A helical minibinder against a DUF2188 domain

The starting design was a 76-residue minibinder that sat with two helices against a DUF2188 domain-containing protein from Pseudomonadaceae. All structures and outcomes described here were predicted by computation, and none was tested experimentally.

Target sequence: MDNYQLSPTANGWELKKAGAEPASKRAATKHELVSALADFFDGKTASVKIHKADGTIEEERTYPRSADPRRSEG

Starting binder sequence: QARAGRAAKGGRVKLTPEERRLQQDDIDNLLRFVRFMSMAQALERFMTIVDEYGLEVSPEEARRILRYLIREKAAQ

Predicted complex (target, then binder):
Amino acid sequence: MDNYQLSPTANGWELKKAGAEPASKRAATKHELVSALADFFDGKTASVKIHKADGTIEEERTYPRSADPRRSEG
Amino acid sequence: QARAGRAAKGGRVKLTPEERRLQQDDIDNLLRFVRFMSMAQALERFMTIVDEYGLEVSPEEARRILRYLIREKAAQ
Repeated sequence: MDNYQLSPTANGWELKKAGAEPASKRAATKHELVSALADFFDGKTASVKIHKADGTIEEERTYPRSADPRRSEG
Repeated sequence: QARAGRAAKGGRVKLTPEERRLQQDDIDNLLRFVRFMSMAQALERFMTIVDEYGLEVSPEEARRILRYLIREKAAQ
């Protein structure tokens, strides 16, 4: 299972694979980037640590979402 | 800091709870960098955030809201 982080930047937000230097994806808003995750992980299994603007981790999601034990809590 | 919905007081917009949390993070991220920007730059970025959520906010209203948010953050 691949591990990713979704974190803030000065110009918006980025999605990075753990241990990778270049961001896999960037967006101007968190909403845009989070909304893109299902398509980005289509056909894969991944865990994404989603950060708050202050850099702390807000939640962790597993894709596909049907396999995420945390999905029902929000 | 449960003030995410305050930005749309004059033109009410209903965001889902998740959208409201995401909007708040986008605004908070902008506010972390606002001291390194001109007011014009900050307003432009704020309008980009507002547009992404499909909110109809005039530039004049957006400026008032942004100034309020900057002042509120500085008071903390």

The binder's first helix supplied most of the interface. Its Glu18 formed a salt bridge with target Arg61, Leu22 lay against target Lys30 and His31, and Asp25 and Asp26 gathered around target Trp13 and Lys30. Further along, Asn29 and Arg32 hydrogen-bonded to the backbone of target loops, and Phe33 rested on target Thr9 and Ala10. From the second helix, Arg45 reached target Ala10 and Asn11, while Glu52 and Tyr53 met target Thr29 and His31, respectively. Each new design was made from, and compared with, the best one so far, called the reference.

Replacing binder Leu22 with Phe was predicted to improve binding. Leucine had lain against Lys30 and His31 on the target's helix, and the aromatic ring kept those contacts while also reaching Val34. The larger side chain probably covered more of this partly nonpolar surface. This design became the reference.

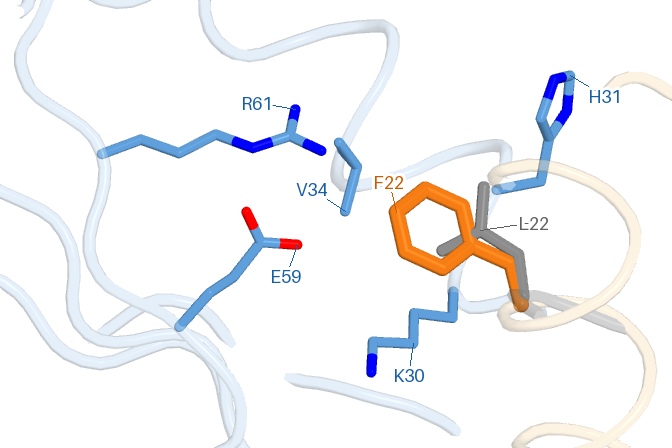
Binder Leu22 to Phe near target Lys30, His31 and Val34, with the old side chain in gray, the new one in orange and target residues in blue. In every panel, a dashed line is a polar contact in that particular model; the discussion ignores those that don't recur across predictions.

Computed binding went down when binder Arg45 was changed to Glu. Arginine had lain against target Asn11 and hydrogen-bonded to its side chain and to the backbone of Ala10 and Asn11, whereas glutamate only grazed Asn11. A carboxylate cannot donate hydrogen bonds to backbone carbonyls, which, with the shorter reach, likely explained the loss. Arg45 was kept.

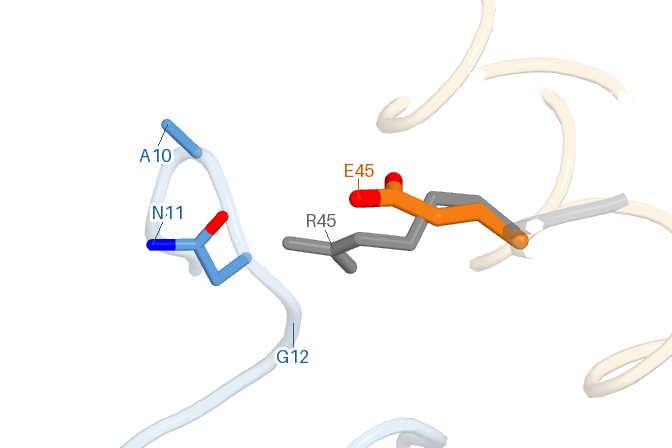
Binder Arg45 to Glu beside target Ala10, Asn11 and Gly12.

The same charge reversal on the binder's first helix, Arg32 to Glu, was computed to be unfavorable. Arginine had rested on target Ala53 and bonded to its backbone, but glutamate found no lasting partner. Binder Asp25 also shifted its packing from target Lys30 to Lys52. This loop, too, seemed to prefer a long hydrogen-bond donor, and the reference stood.

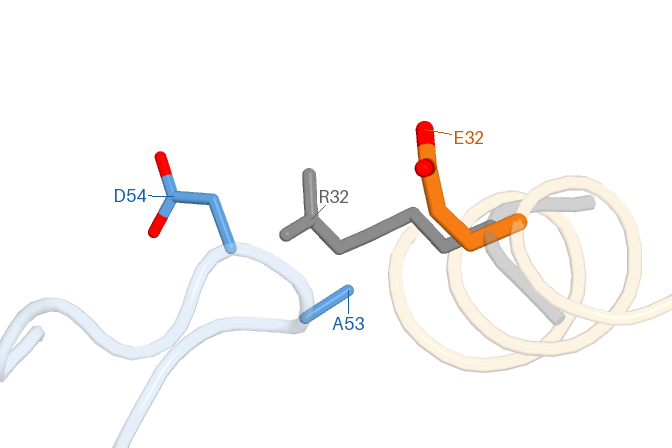
Binder Arg32 to Glu beside target Ala53 and Asp54.

Glu18 to Asp and Arg21 to Tyr, made together in the binder's first helix, were predicted to impair binding severely. In the reference, Glu18 paired with target Arg61, and Arg21 with target Glu58 and Glu59. The new design could not be placed reliably on the target. Shortening the acid and removing the positive charge may have broken these salt bridges to the target's strand, although the two effects could not be separated. Neither replacement was kept.

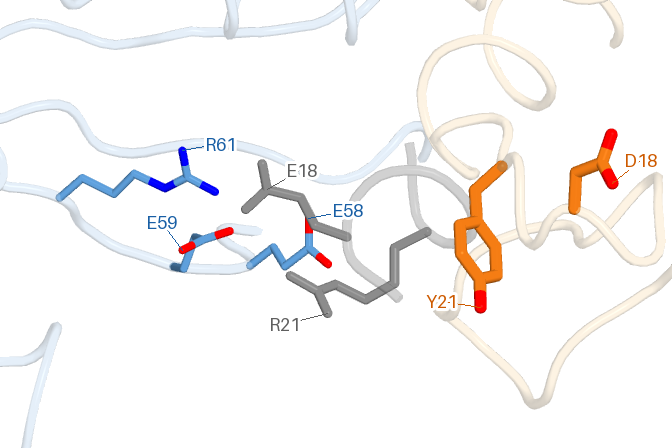
Binder Glu18 to Asp and Arg21 to Tyr, laid onto the reference pose near target Glu58, Glu59 and Arg61.

Changing Glu52 to Lys in the binder's second helix sent computed binding far down. Glutamate had touched target Thr29 and hydrogen-bonded to His31, despite lying near the like charge of target Glu32. Lysine lay against His31 and Glu32 without that bond or a salt bridge, and binder Asp26 lost its packing on target Lys30. The hydrogen bond may have been worth more than relief from repulsion. Glu52 stayed.

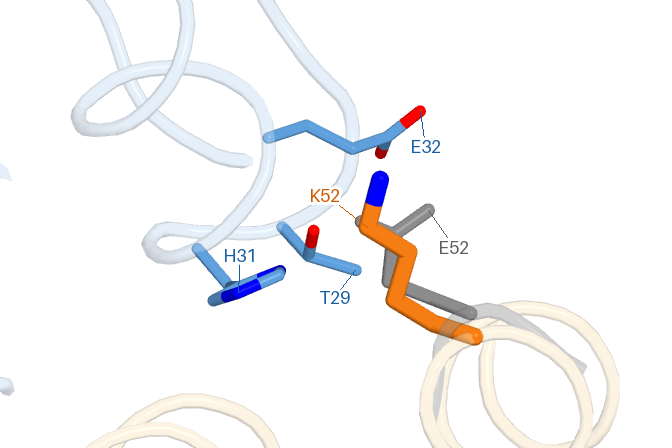
Binder Glu52 to Lys among target Thr29, His31 and Glu32.

A design combining Glu44 to Arg with Thr48 to Ile, both in the binder's second helix, was computed to be favorable. Position 44 had no persistent target contact before or after, and position 48 only brushed target Ala28 and Thr29 in either form. Elsewhere, binder Tyr53 gained a hydrogen bond to the backbone of target His31. The helix may have settled differently, but the direct contacts did not explain the gain, and neither replacement could be credited alone. Both were carried forward with Phe22 as the new reference.

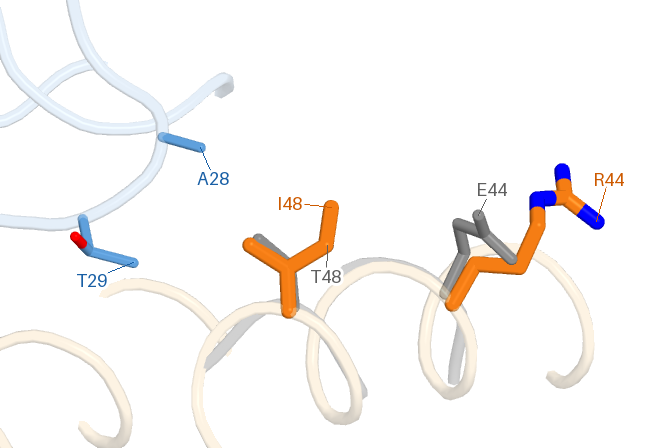
Binder Glu44 to Arg and Thr48 to Ile, shown with target Ala28 and Thr29.

Arg6 to Lys, in a binder loop, left computed binding about the same. Neither side chain engaged the target steadily, and a new proximity between binder Glu18 and the like-charged target Glu73 carried no evident cost. The reference was retained.

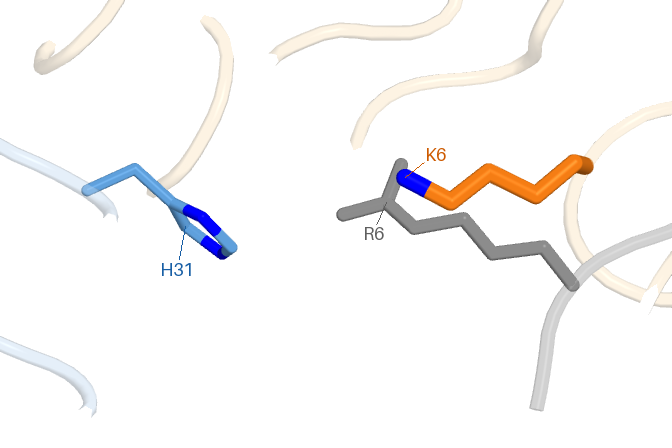
Binder Arg6 to Lys, shown with target His31.

Pairing Asp26 to Glu with Arg45 to Lys in the binder was computed to be strongly unfavorable. Aspartate had hydrogen-bonded to target Trp13 and the backbone of Lys30. The longer glutamate kept the backbone bond and added another at target His31, but let go of Trp13. Lysine lost arginine's bonds to target Asn11 and scarcely reached that loop. Binder Glu52 gained a bond to target Thr29, while Tyr53 lost its bond to the His31 backbone. Either replacement could have been responsible, and both were dropped.

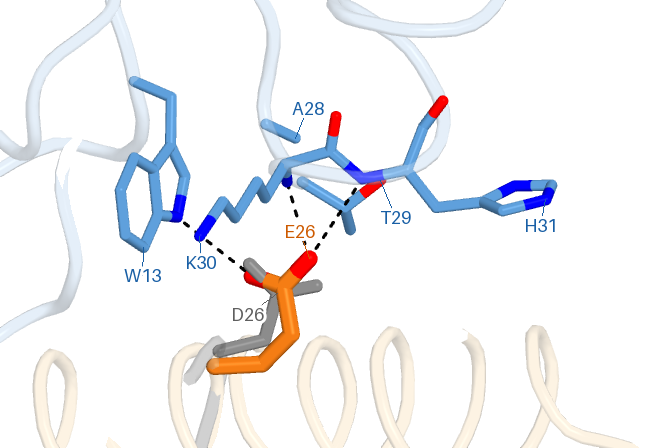
Binder Asp26 to Glu among target Trp13, Thr29, Lys30 and His31.

Computed binding went down sharply with binder Asn29 to Ser. The asparagine amide had bridged the backbone of target Thr9 and Gly12, and with serine no dependable pose emerged. A short hydroxyl side chain probably could not span the same stretch of loop. Asn29 was kept.

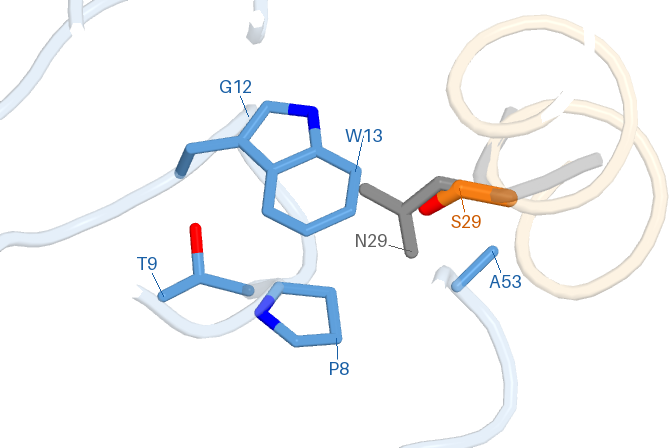
Binder Asn29 to Ser, laid onto the reference pose near target Thr9, Gly12 and Trp13.

The binder replacements Asp25 to Glu and Arg45 to Ala were together predicted to impair binding greatly. Asp25 had fitted against target Trp13, formed a salt bridge with Lys30 and bonded to the backbone of Ala53, while Arg45 had held target Asn11. The new design's position on the target was uncertain. Alanine lacks arginine's donor groups, and glutamate may have been too long for its site, but their shares in the loss were unknown. The design was set aside.

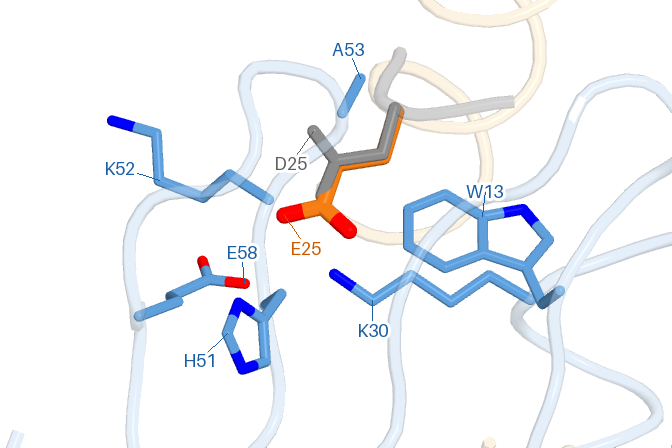
Binder Asp25 to Glu, laid onto the reference pose near target Trp13, Lys30, Ala53 and Glu58.

With Glu19 to His and Asp28 to Phe in the binder's first helix, computed binding went down steeply. The original acids had only skimmed target His31 and Ala53, respectively, and neither new ring made a lasting contact. The binder shifted on the target, and its Arg45 lost the bond to the backbone of target Asn11. Such light original contacts did little to explain so large an effect. The reference was unchanged.

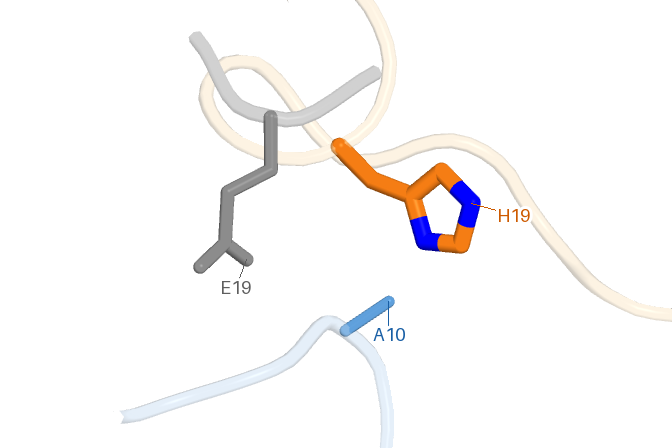
Binder Glu19 to His, with the reference binder laid onto the new pose and target Ala10 drawn.

Returning binder Phe22 to Leu was computed to be unfavorable. Leucine still touched target Lys30 and His31 but no longer reached Val34. Hydrogen bonds from the second helix also rearranged, including loss of the one from binder Tyr53 to the target His31 backbone. The ring's predicted advantage thus held in a second sequence background, and Phe22 remained.

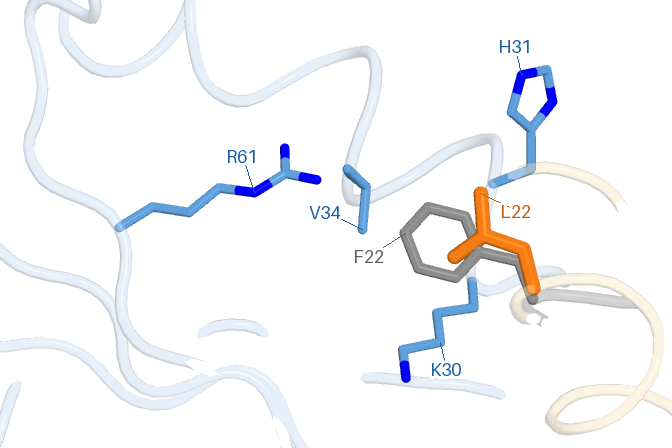
Binder Phe22 to Leu beside target Lys30, His31 and Val34.

A binder carrying Glu19 to Tyr and Ile48 to Glu saw its computed binding go down. Tyrosine lay more fully against target His31 than glutamate had, position 48 stayed at the fringe of target Ala28 and Thr29, and binder Arg45 lost its bond to the side chain of target Asn11. The added packing apparently did not offset the other changes, though the cause could not be assigned to one replacement. Neither was adopted.

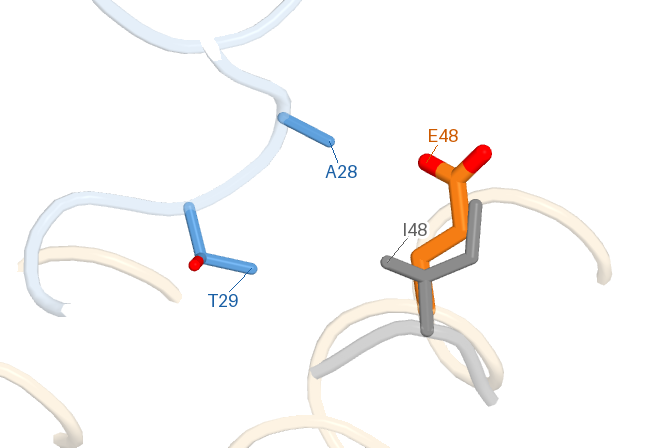
Binder Ile48 to Glu beside target Ala28 and Thr29.

Binder Arg6 to Tyr was computed to be roughly neutral. Like arginine and lysine, tyrosine made no sustained contact with the target, suggesting that this loop position contributed little to recognition. The reference kept Arg6.

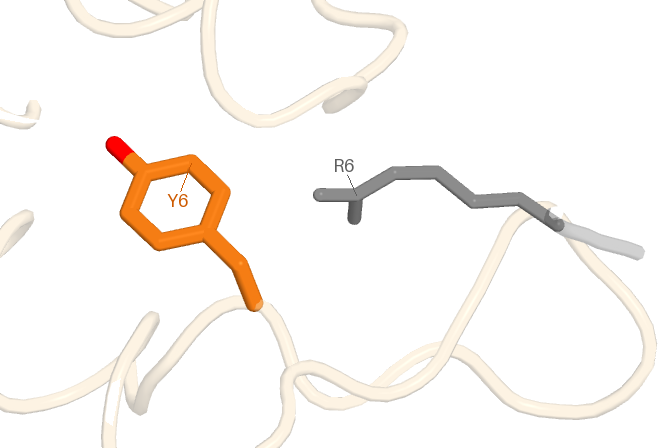
Binder Arg6 to Tyr, with the reference binder laid onto the new pose and no target residue close enough to draw.

Changing binder Asn29 to Tyr was predicted to impair binding heavily. The ring lay against target Pro8, Thr9 and Ala53 but gave up the backbone bonds to Thr9 and Gly12. Other binder residues were disturbed: Arg32 and Arg45 lost their backbone bonds to target Ala53 and Asn11, and Phe33 came off target Thr9. Taken with the serine result, this suggested that the site needed both the size and the bonding pattern of asparagine, which was retained.

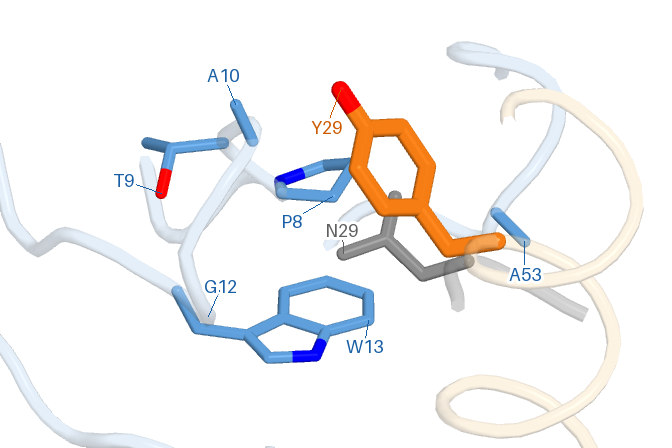
Binder Asn29 to Tyr among target Pro8, Thr9, Gly12 and Ala53.

Computed binding held about level with binder Glu19 to Thr. Both residues made only glancing contact with target His31. Binder Val13 came to rest on that histidine, and Arg45 traded its bond to the target Asn11 side chain for one to the Ala10 backbone. These adjustments brought no evident net benefit, and the replacement was not carried forward.

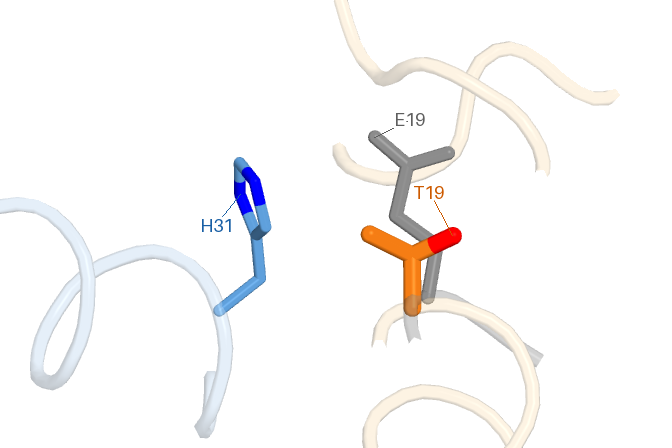
Binder Glu19 to Thr beside target His31.

Phe22 to Asp combined with Arg45 to Lys in the binder was computed to be highly unfavorable. Aspartate stayed against target Lys30 and hydrogen-bonded to His31, but it lost Val34 and brought a negative charge near target Glu58. Lysine bonded to the side chain of target Asn11 without holding its backbone, and binder Glu52 and Tyr53 both lost their bonds to target His31. Lost nonpolar contact, repulsion and a looser hold on the loop could all have contributed. The reference stood.

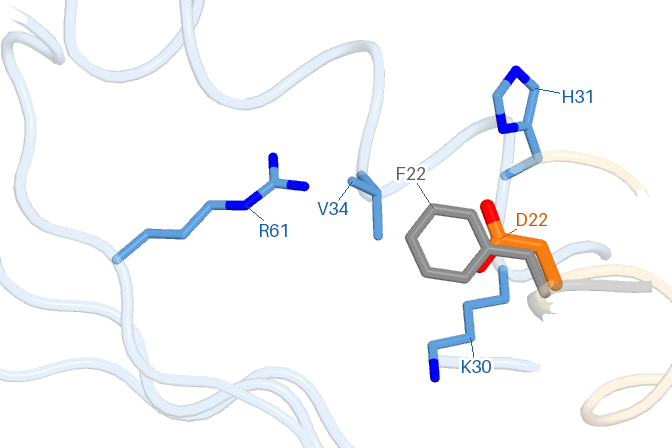
Binder Phe22 to Asp beside target Lys30, His31 and Val34.

Computed binding went far down on changing binder Asp26 to Gln. Aspartate had nestled against target Thr29 and Lys30, bonding to Trp13 and the Lys30 backbone, whereas the glutamine design had no well-defined placement. Glutamine is both longer and uncharged, so this design alone did not show which difference mattered. It was not kept.

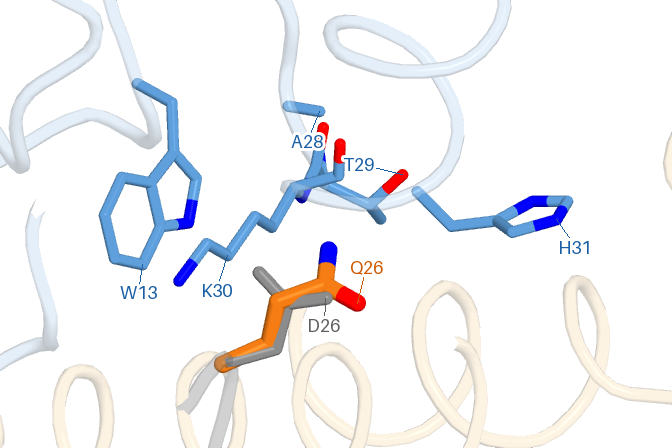
Binder Asp26 to Gln, laid onto the reference pose near target Trp13, Thr29 and Lys30.

Binder Asp26 to Asn was predicted to leave binding essentially unchanged. Asparagine preserved the hydrogen bonds to target Trp13 and the Lys30 backbone, although it no longer packed against Lys30. Binder Glu18 lost its salt bridge to target Arg61, and Glu52 and Tyr53 rearranged their bonds around target Thr29 and His31. Since asparagine is neutral but as short as aspartate, length appeared to matter more than charge here. The reference kept Asp26.

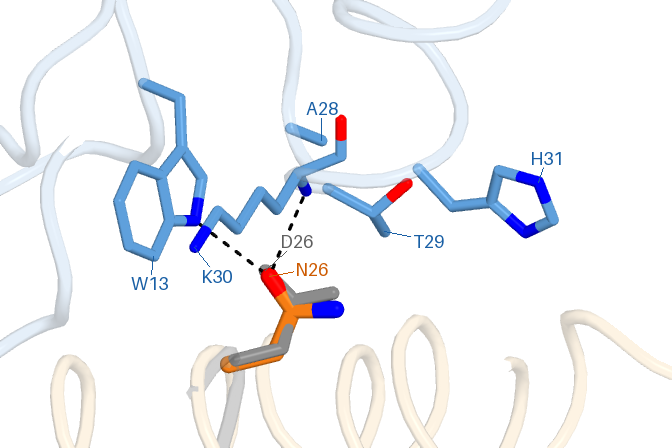
Binder Asp26 to Asn among target Trp13, Thr29 and Lys30.

The best design overall carried Leu22 to Phe, Glu44 to Arg and Thr48 to Ile. Its computed binding was far above that of the starting design, and its interface was predicted with confidence.

Final binder sequence: QARAGRAAKGGRVKLTPEERRFQQDDIDNLLRFVRFMSMAQALRRFMIIVDEYGLEVSPEEARRILRYLIREKAAQ

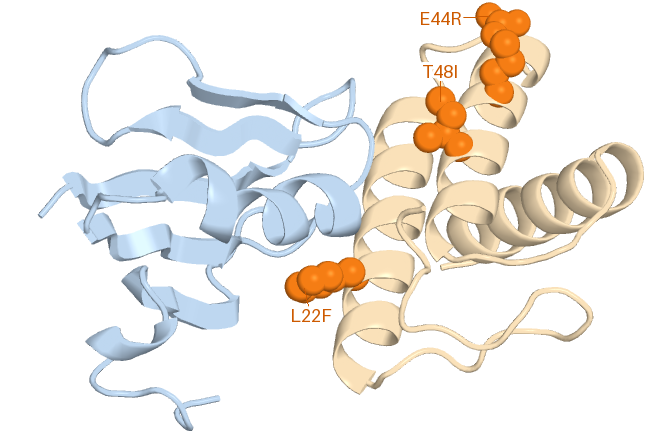
The whole final complex, with the target in pale blue, the binder in pale orange and the replaced side chains Phe22, Arg44 and Ile48 as orange spheres.

The predictions favored a binder with short, closely fitted polar side chains at the center of its first helix: Asn29 for the backbone of target Thr9 and Gly12, and Asp or Asn at position 26 for target Trp13 and the Lys30 backbone. Around them, they favored aromatic Phe22 reaching target Val34, the long donors Arg32 and Arg45 for the target loops at Ala53 and Asn11, and Glu52 as a hydrogen-bond partner for target His31. Binder Glu18, Arg21 and Asp25 supplied salt bridges, and Arg44 with Ile48 was favorable as a pair, but none of these was changed alone. Binder Phe33 and Tyr53 completed the interface and were never varied. The predictions argued against lengthening position 26, putting a small hydroxyl or a bulky ring at 29, shrinking 22, or reversing the charge at 32, 45 or 52, even where a neighboring target charge made reversal look attractive.